# Editing a minibinder against a DUF6429 protein

The starting design was an 86-residue helical minibinder against a DUF6429 domain-containing protein from Bacillota.

Target: MRNPNQAVEELTLILMYLTRYNETLIPGYPDDIRSLKGYSFSAINKLANDELIYQGKHPSKSKYISFSDEGIQRAQELLNEYNIADWKNGE

Starting binder: SKKEKEKIKKEIDELLKKNKEYLDENGKAKEPNSPESIELNKLLIEKYAQLLGITPKELLKIIKKFAVEKEYSKSPAEFVKEIQSQ

Here is the predicted structure of the unmutated complex.
Amino acid sequence: MRNPNQAVEELTLILMYLTRYNETLIPGYPDDIRSLKGYSFSAINKLANDELIYQGKHPSKSKYISFSDEGIQRAQELLNEYNIADWKNGE
Amino acid sequence: SKKEKEKIKKEIDELLKKNKEYLDENGKAKEPNSPESIELNKLLIEKYAQLLGITPKELLKIIKKFAVEKEYSKSPAEFVKEIQSQ
Repeated sequence: MRNPNQAVEELTLILMYLTRYNETLIPGYPDDIRSLKGYSFSAINKLANDELIYQGKHPSKSKYISFSDEGIQRAQELLNEYNIADWKNGE
Repeated sequence: SKKEKEKIKKEIDELLKKNKEYLDENGKAKEPNSPESIELNKLLIEKYAQLLGITPKELLKIIKKFAVEKEYSKSPAEFVKEIQSQ
């Protein structure tokens, strides 16, 4: 059973995942998966400390976060656990 | 080793020279999505990963982390140089 702090962290990751976008960094390689900041600094920092997202060397200067592979997997697990559909037509 | 790193640096320089017709004066791809530019990117990532003593996958993670702060549209060479200067 989740306490409120766990719920904030999990829901923040879910929100970032549902609002994600792709950015090509190096043509020929998979796109970077990003989300814009707009969430509590403590939640973002905790998710970054757990390496579920990357926020850069100077967190206050970046406008977005980038998902790690582990962060994508965790977000997908949380969507399923919370019974939340992703955007894709395959529901 | 220092000798192996210097050899890899020379190989990178030669790779860039062989492909200079696909690069502009700033070293960026003229046609970023062309097969030639994509192949060059793959070769450069492999060589820079060797130079740093890490896997290409680990190098791509570092580039991703670096990009999130700088919002750069830099070449692989520019990313590695910036990372090394830190």

Binder helix 2 lay along the target loop from I26 to Y29, using I38, N41, K42 and I45, while L60 and I63 reached that loop from helix 3. Further along, binder K64 through E69 met target D32, Y54 to H58, and Y64. All structures and effects on binding described here came from computer prediction, not from experiment.

## 1. K9L, E31D and L40I

These edits were predicted to be helpful and gave the current lead. None of the positions had a steady target contact before or after, so any effect was presumably indirect. Elsewhere, binder K28 gained a salt bridge with target E23, and binder P32 and N41 settled against target P27, although binder N41 and E69 lost hydrogen bonds to the target backbone.

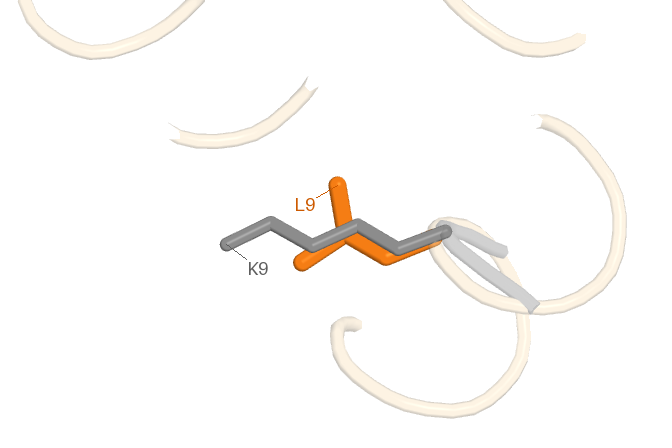
K9L, with the old binder laid onto the new pose and no target residue close enough to draw; close-ups show old side chains gray, new ones orange and target residues blue. Each close-up shows one of several predicted models, with close polar atoms joined by dashes; the text counts only contacts that most of the models share.

## 2. E46I and E78K

The modelled interaction got stronger, and both edits joined the current lead. These positions, in helices 2 and 5, also lacked steady target contacts. Binder K65 gained a salt bridge with target E51 and a backbone hydrogen bond with G56, while binder A67 lost its hold on target L25 and Y64. Neither edit could be credited alone.

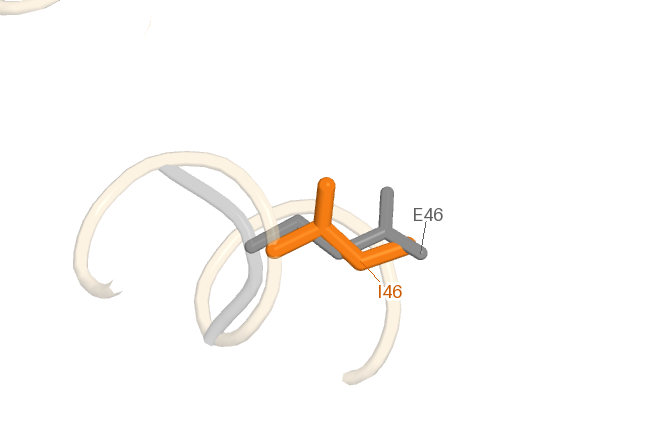
E46I, with no target residue near enough to draw.

## 3. K28R and I45E

This pair was predicted to be very harmful, leaving no reliable pose. Binder I45 had rested on target I26 and Y29, a hydrophobic patch likely to disfavor a charged glutamate. Arginine kept the positive charge at binder position 28, making I45E the likelier cause.

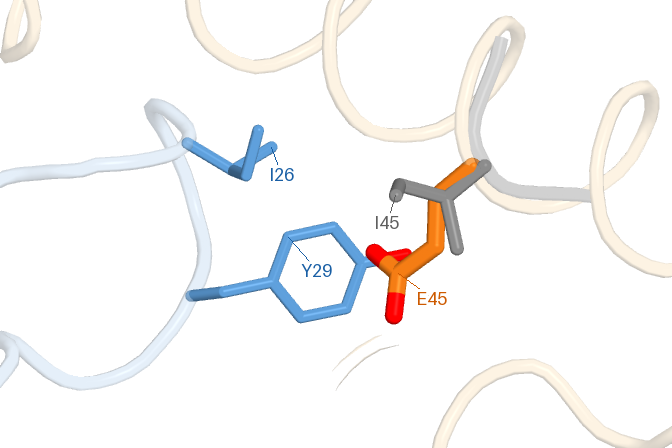
I45E laid onto the earlier design's pose, beside target I26 and Y29.

## 4. N41Y, K65A and F66W

The modelled interaction became much weaker, and the pose shifted. Binder Y41 still lay against target I26 and P27, as asparagine had. However, binder A65 lost lysine's salt bridge with target E51 and backbone bond with G56, and binder W66 lost the backbone bond with target K57. These losses may together have loosened helix 3.

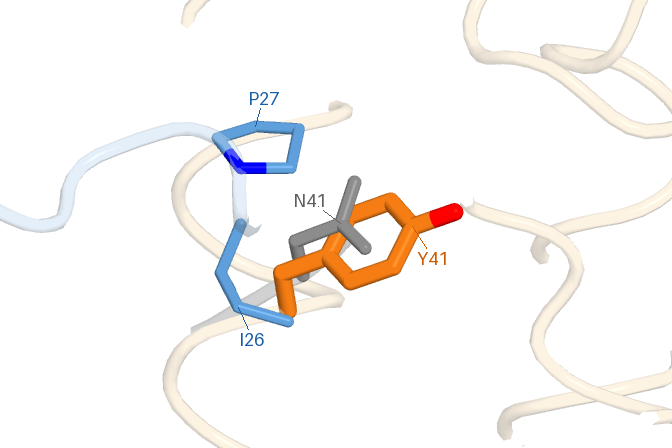
N41Y beside target I26 and P27.

## 5. K28N and L60Q

These edits were predicted to be harmful. Neutral asparagine gave up the binder's salt bridge with target E23. In helix 3, polar glutamine kept leucine's contact with target Y29 but lost I26. Either loss could have mattered.

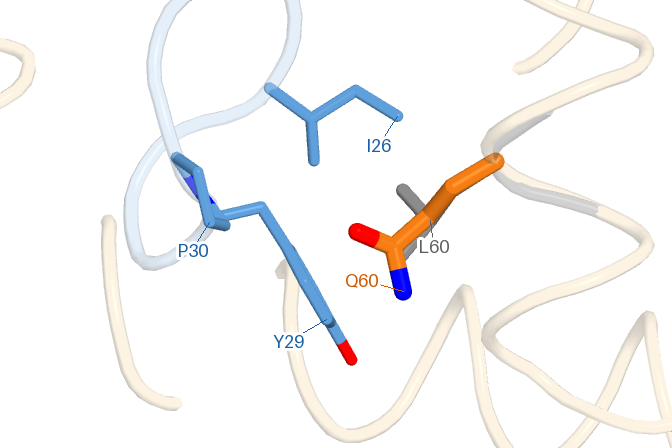
L60Q with target I26, Y29 and P30.

## 6. D31N, K61E and A67D

The modelled interaction got weaker. Binder N31 stayed clear of the target, while E61 hydrogen-bonded to target Y54, which lysine had only grazed. Binder D67 gained a salt bridge with target R34 and a hydrogen bond with Y64. These additions perhaps failed to offset the loss of binder K65's salt bridge with target E51.

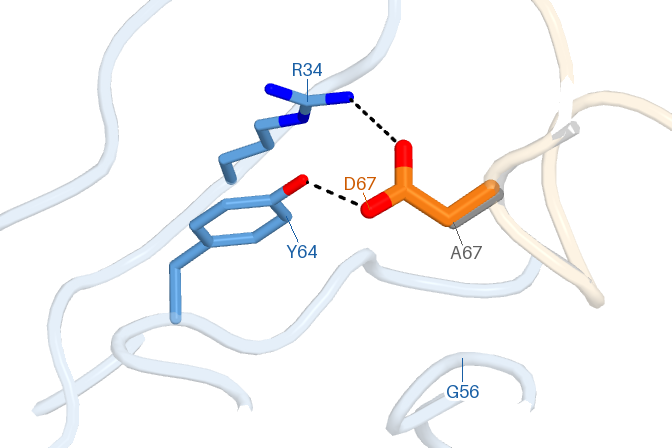
A67D with target R34, G56 and Y64.

## 7. K42D, E69Y and Y72R

This design was predicted to be very harmful to binding. Binder D42 replaced lysine's packing on target Y29 with a hydrogen bond. In helix 4, Y69 touched target L25 and I26 but forfeited glutamate's salt bridge with R34, and binder R72 lost tyrosine's contact with target I26. Helix 4 probably preferred its original arrangement of acid and aromatic ring.

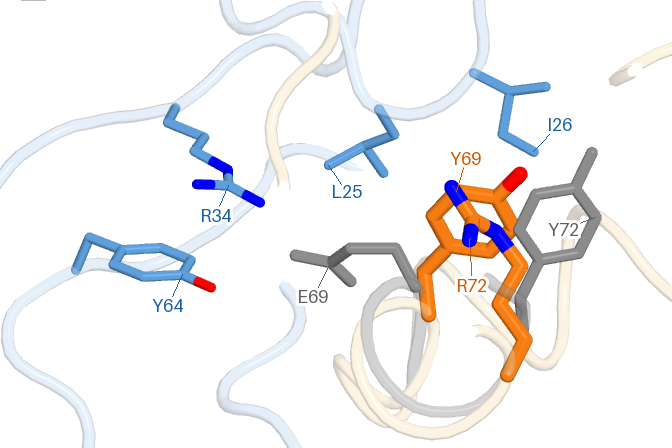
E69Y and Y72R with target L25, I26, R34 and Y64.

## 8. A67L

On its own, this edit made the modelled interaction weaker. Alanine, in the loop after helix 3, had only brushed target G56 and Y64. Leucine packed against both, but binder K65 lost its backbone bond with target G56, suggesting that the extra bulk held the backbones apart.

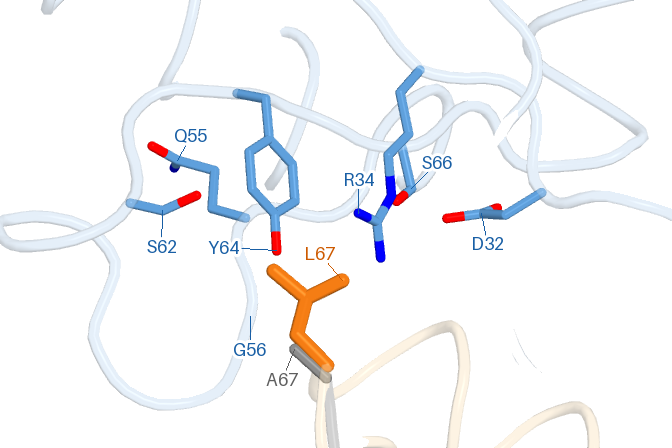
A67L among target D32, R34, Q55, G56, S62, Y64 and S66.

## 9. I38V

This edit was predicted to be harmless but brought no gain, so it was not kept. The shorter side chain in helix 2 retained target G28 and released P27, a contact that was apparently dispensable here.

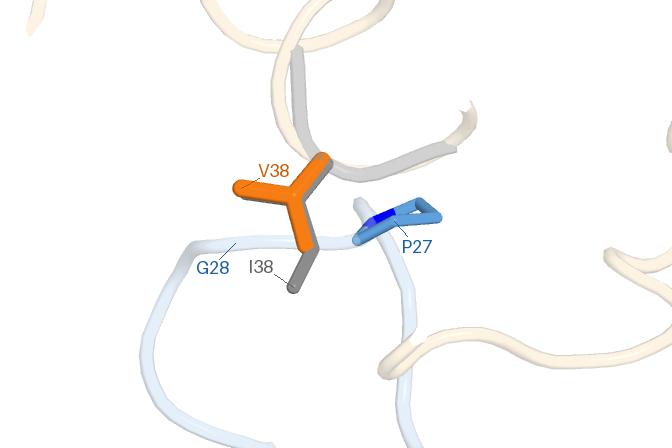
I38V beside target P27 and G28.

## 10. K64L

The modelled interaction got far weaker, and no dependable pose remained. Binder K64 had stretched from helix 3 along target D32, Y54 and S66 and hydrogen-bonded to the backbone of F67. Shorter, branched leucine has no polar tip, so it probably could not serve this partly polar site.

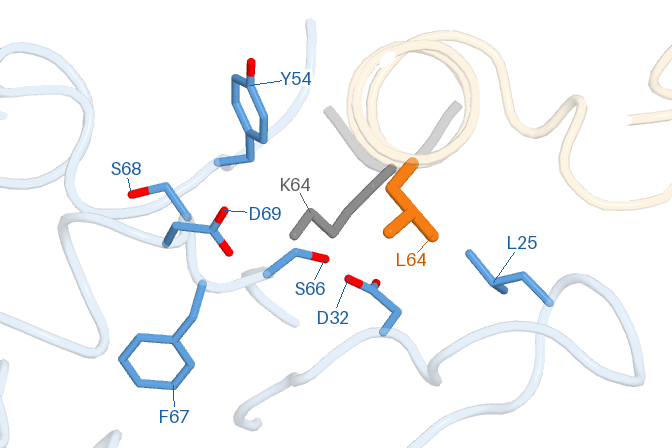
K64L among target L25, D32, Y54, S66, F67, S68 and D69.

## 11. K28E

Reversing this loop residue's charge was predicted to be very harmful. The salt bridge with target E23 vanished, and glutamate found no steady partner. Repulsion between the acids may explain why this fared worse than the design containing neutral asparagine.

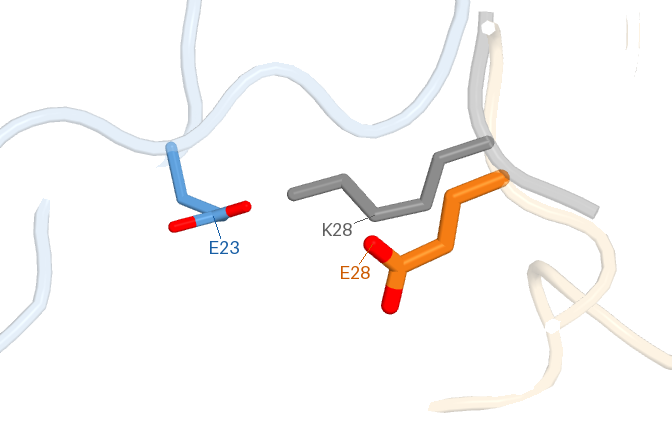
K28E beside target E23.

## 12. E82I

The modelled interaction got stronger, and E82I entered the current lead. Isoleucine in helix 5 gave up glutamate's salt bridge with target K57 and made no steady contact itself. Meanwhile, binder A67 gained a backbone hydrogen bond to target K57, which had perhaps been freed to sit more favorably.

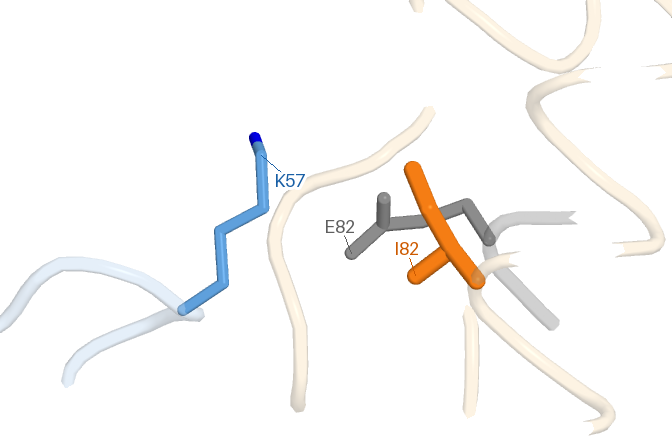
E82I beside target K57.

## 13. V80I

The modelled interaction was essentially unchanged, and the current lead stood. Neither valine nor isoleucine at this helix 5 position steadily touched the target, consistent with a harmless edit.

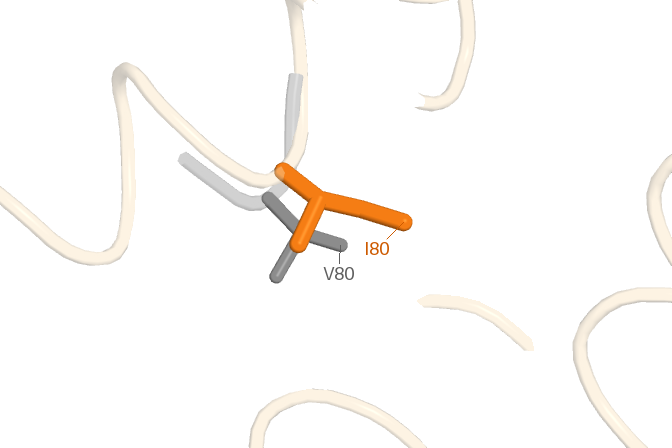
V80I, with no target residue within drawing range.

## 14. K28M, P32A and E69D

Together these edits were predicted to be harmful. Binder A32 preserved proline's contacts with target T24 and P27. Uncharged M28 merely grazed target E23 and T24, and the shorter binder D69 kept target L25 but lost R34. The missing salt bridges with E23 and R34 offered a plausible explanation.

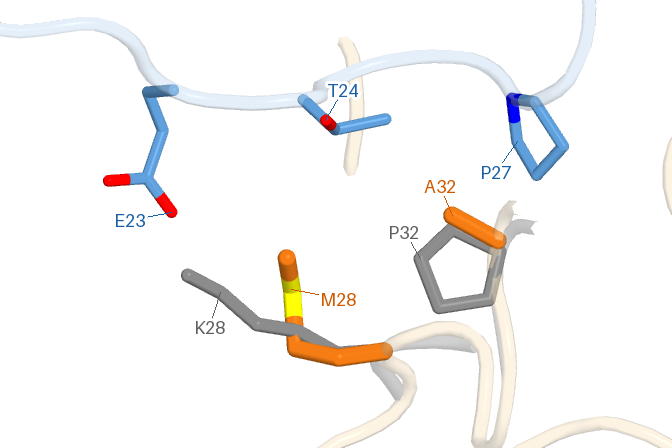
P32A and K28M with target E23, T24 and P27.

## 15. S37R, I45K and F66M

The modelled interaction weakened greatly, with no trustworthy pose. Binder S37 had touched target P27, and binder F66 had bonded to the backbone of target K57. Lysine at binder position 45 again brought charge to the target's I26 and Y29 patch, although the other edits may have shared responsibility.

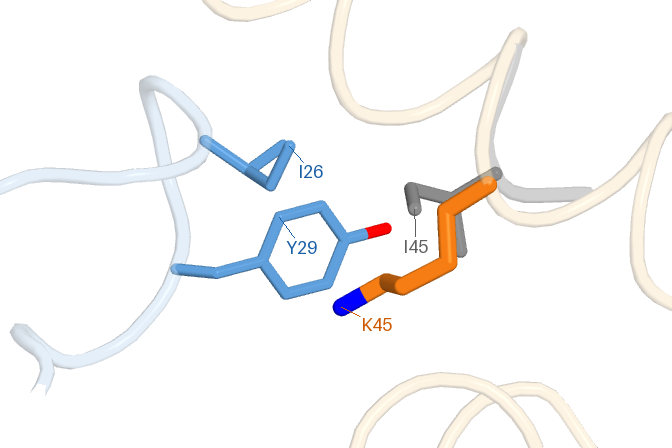
I45K laid onto the earlier design's pose, with target I26 and Y29.

## 16. K65V and F66Y

This pair was predicted to be harmful. Both helix 3 residues kept their backbone bonds, binder V65 still touched target Y54, and binder Y66 added packing on target K57. The evident loss was lysine's salt bridge with target E51, suggesting that charge mattered at binder position 65.

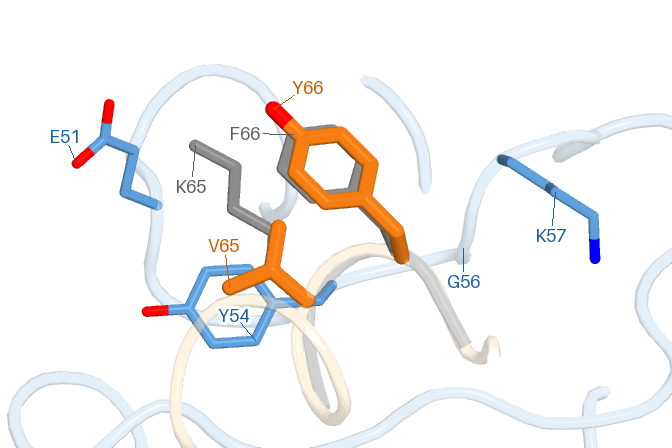
K65V and F66Y with target E51, Y54, G56 and K57.

## 17. P32L, I45M and E69D

The modelled interaction became much weaker as the pose moved. Binder M45 still met target I26 and Y29, but binder L32 kept only target T24, losing P27. Binder D69 left target L25 and R34 and only skimmed K57 and H58. The salt bridge with target E23 also disappeared, and no single edit could be blamed.

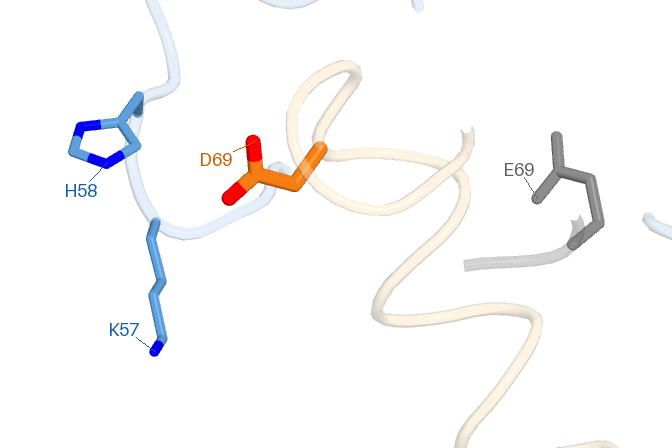
E69D with target K57 and H58, the old binder laid onto the new pose.

## 18. K42W, I45L and A67Q

These edits were predicted to be very harmful and yielded no credible pose. Binder K42 had lightly touched target Y29, I45 had covered target I26 and Y29, and binder A67 had made a backbone bond to target K57. Bulkier tryptophan and glutamine may have crowded the interface, or leucine's different branching may have fitted poorly.

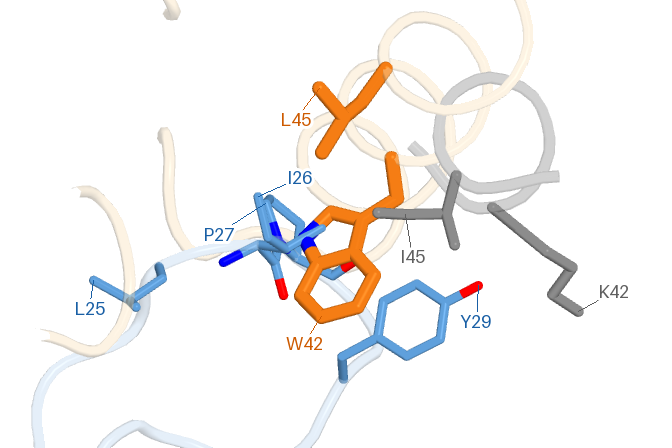
I45L and K42W laid onto the earlier design's pose, with target L25, I26, P27 and Y29.

## The best design and what the target wants

Design 12 was best overall, carrying K9L, E31D, L40I, E46I, E78K and E82I. Its interface was confidently modelled, and its predicted interaction was far stronger than the starting design's.

Final binder: SKKEKEKILKEIDELLKKNKEYLDENGKAKDPNSPESIEINKLLIIKYAQLLGITPKELLKIIKKFAVEKEYSKSPAKFVKIIQSQ

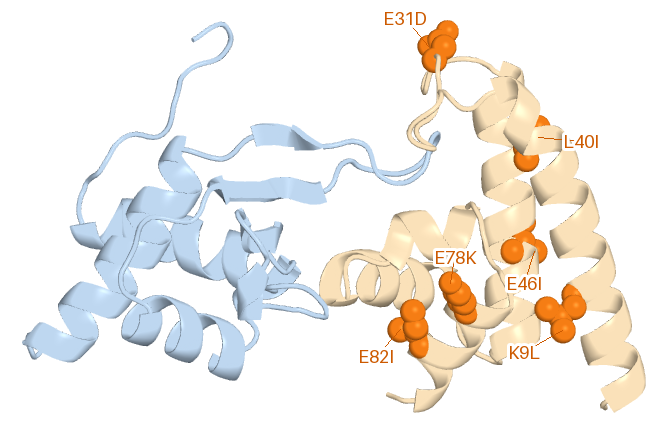
The final complex, with the target pale blue, the binder pale orange and side chains differing from the start as orange spheres.

The predictions favored hydrophobic cover for target I26 and Y29, supplied by binder I45 and L60, with Y72 also on I26. Every design replacing I45 fared far worse, even with leucine or methionine, though each carried other edits. Binder position 38 accepted either isoleucine or valine.

Single edits gave the clearest support for lysine at binder position 28, facing target E23; lysine at 64, reaching the backbone of target F67; and a small residue at 67, beside target G56 and K57. Combined edits also pointed to binder K65 for target E51 and binder E69 for target R34.

The predictions disfavored charge on the hydrophobic patch, an acid opposite target E23, and bulk where the backbones met. Extra contacts did not guarantee improvement: every retained edit left a side chain without steady target contact, suggesting that the gains came from better positioning of the residues already facing the target.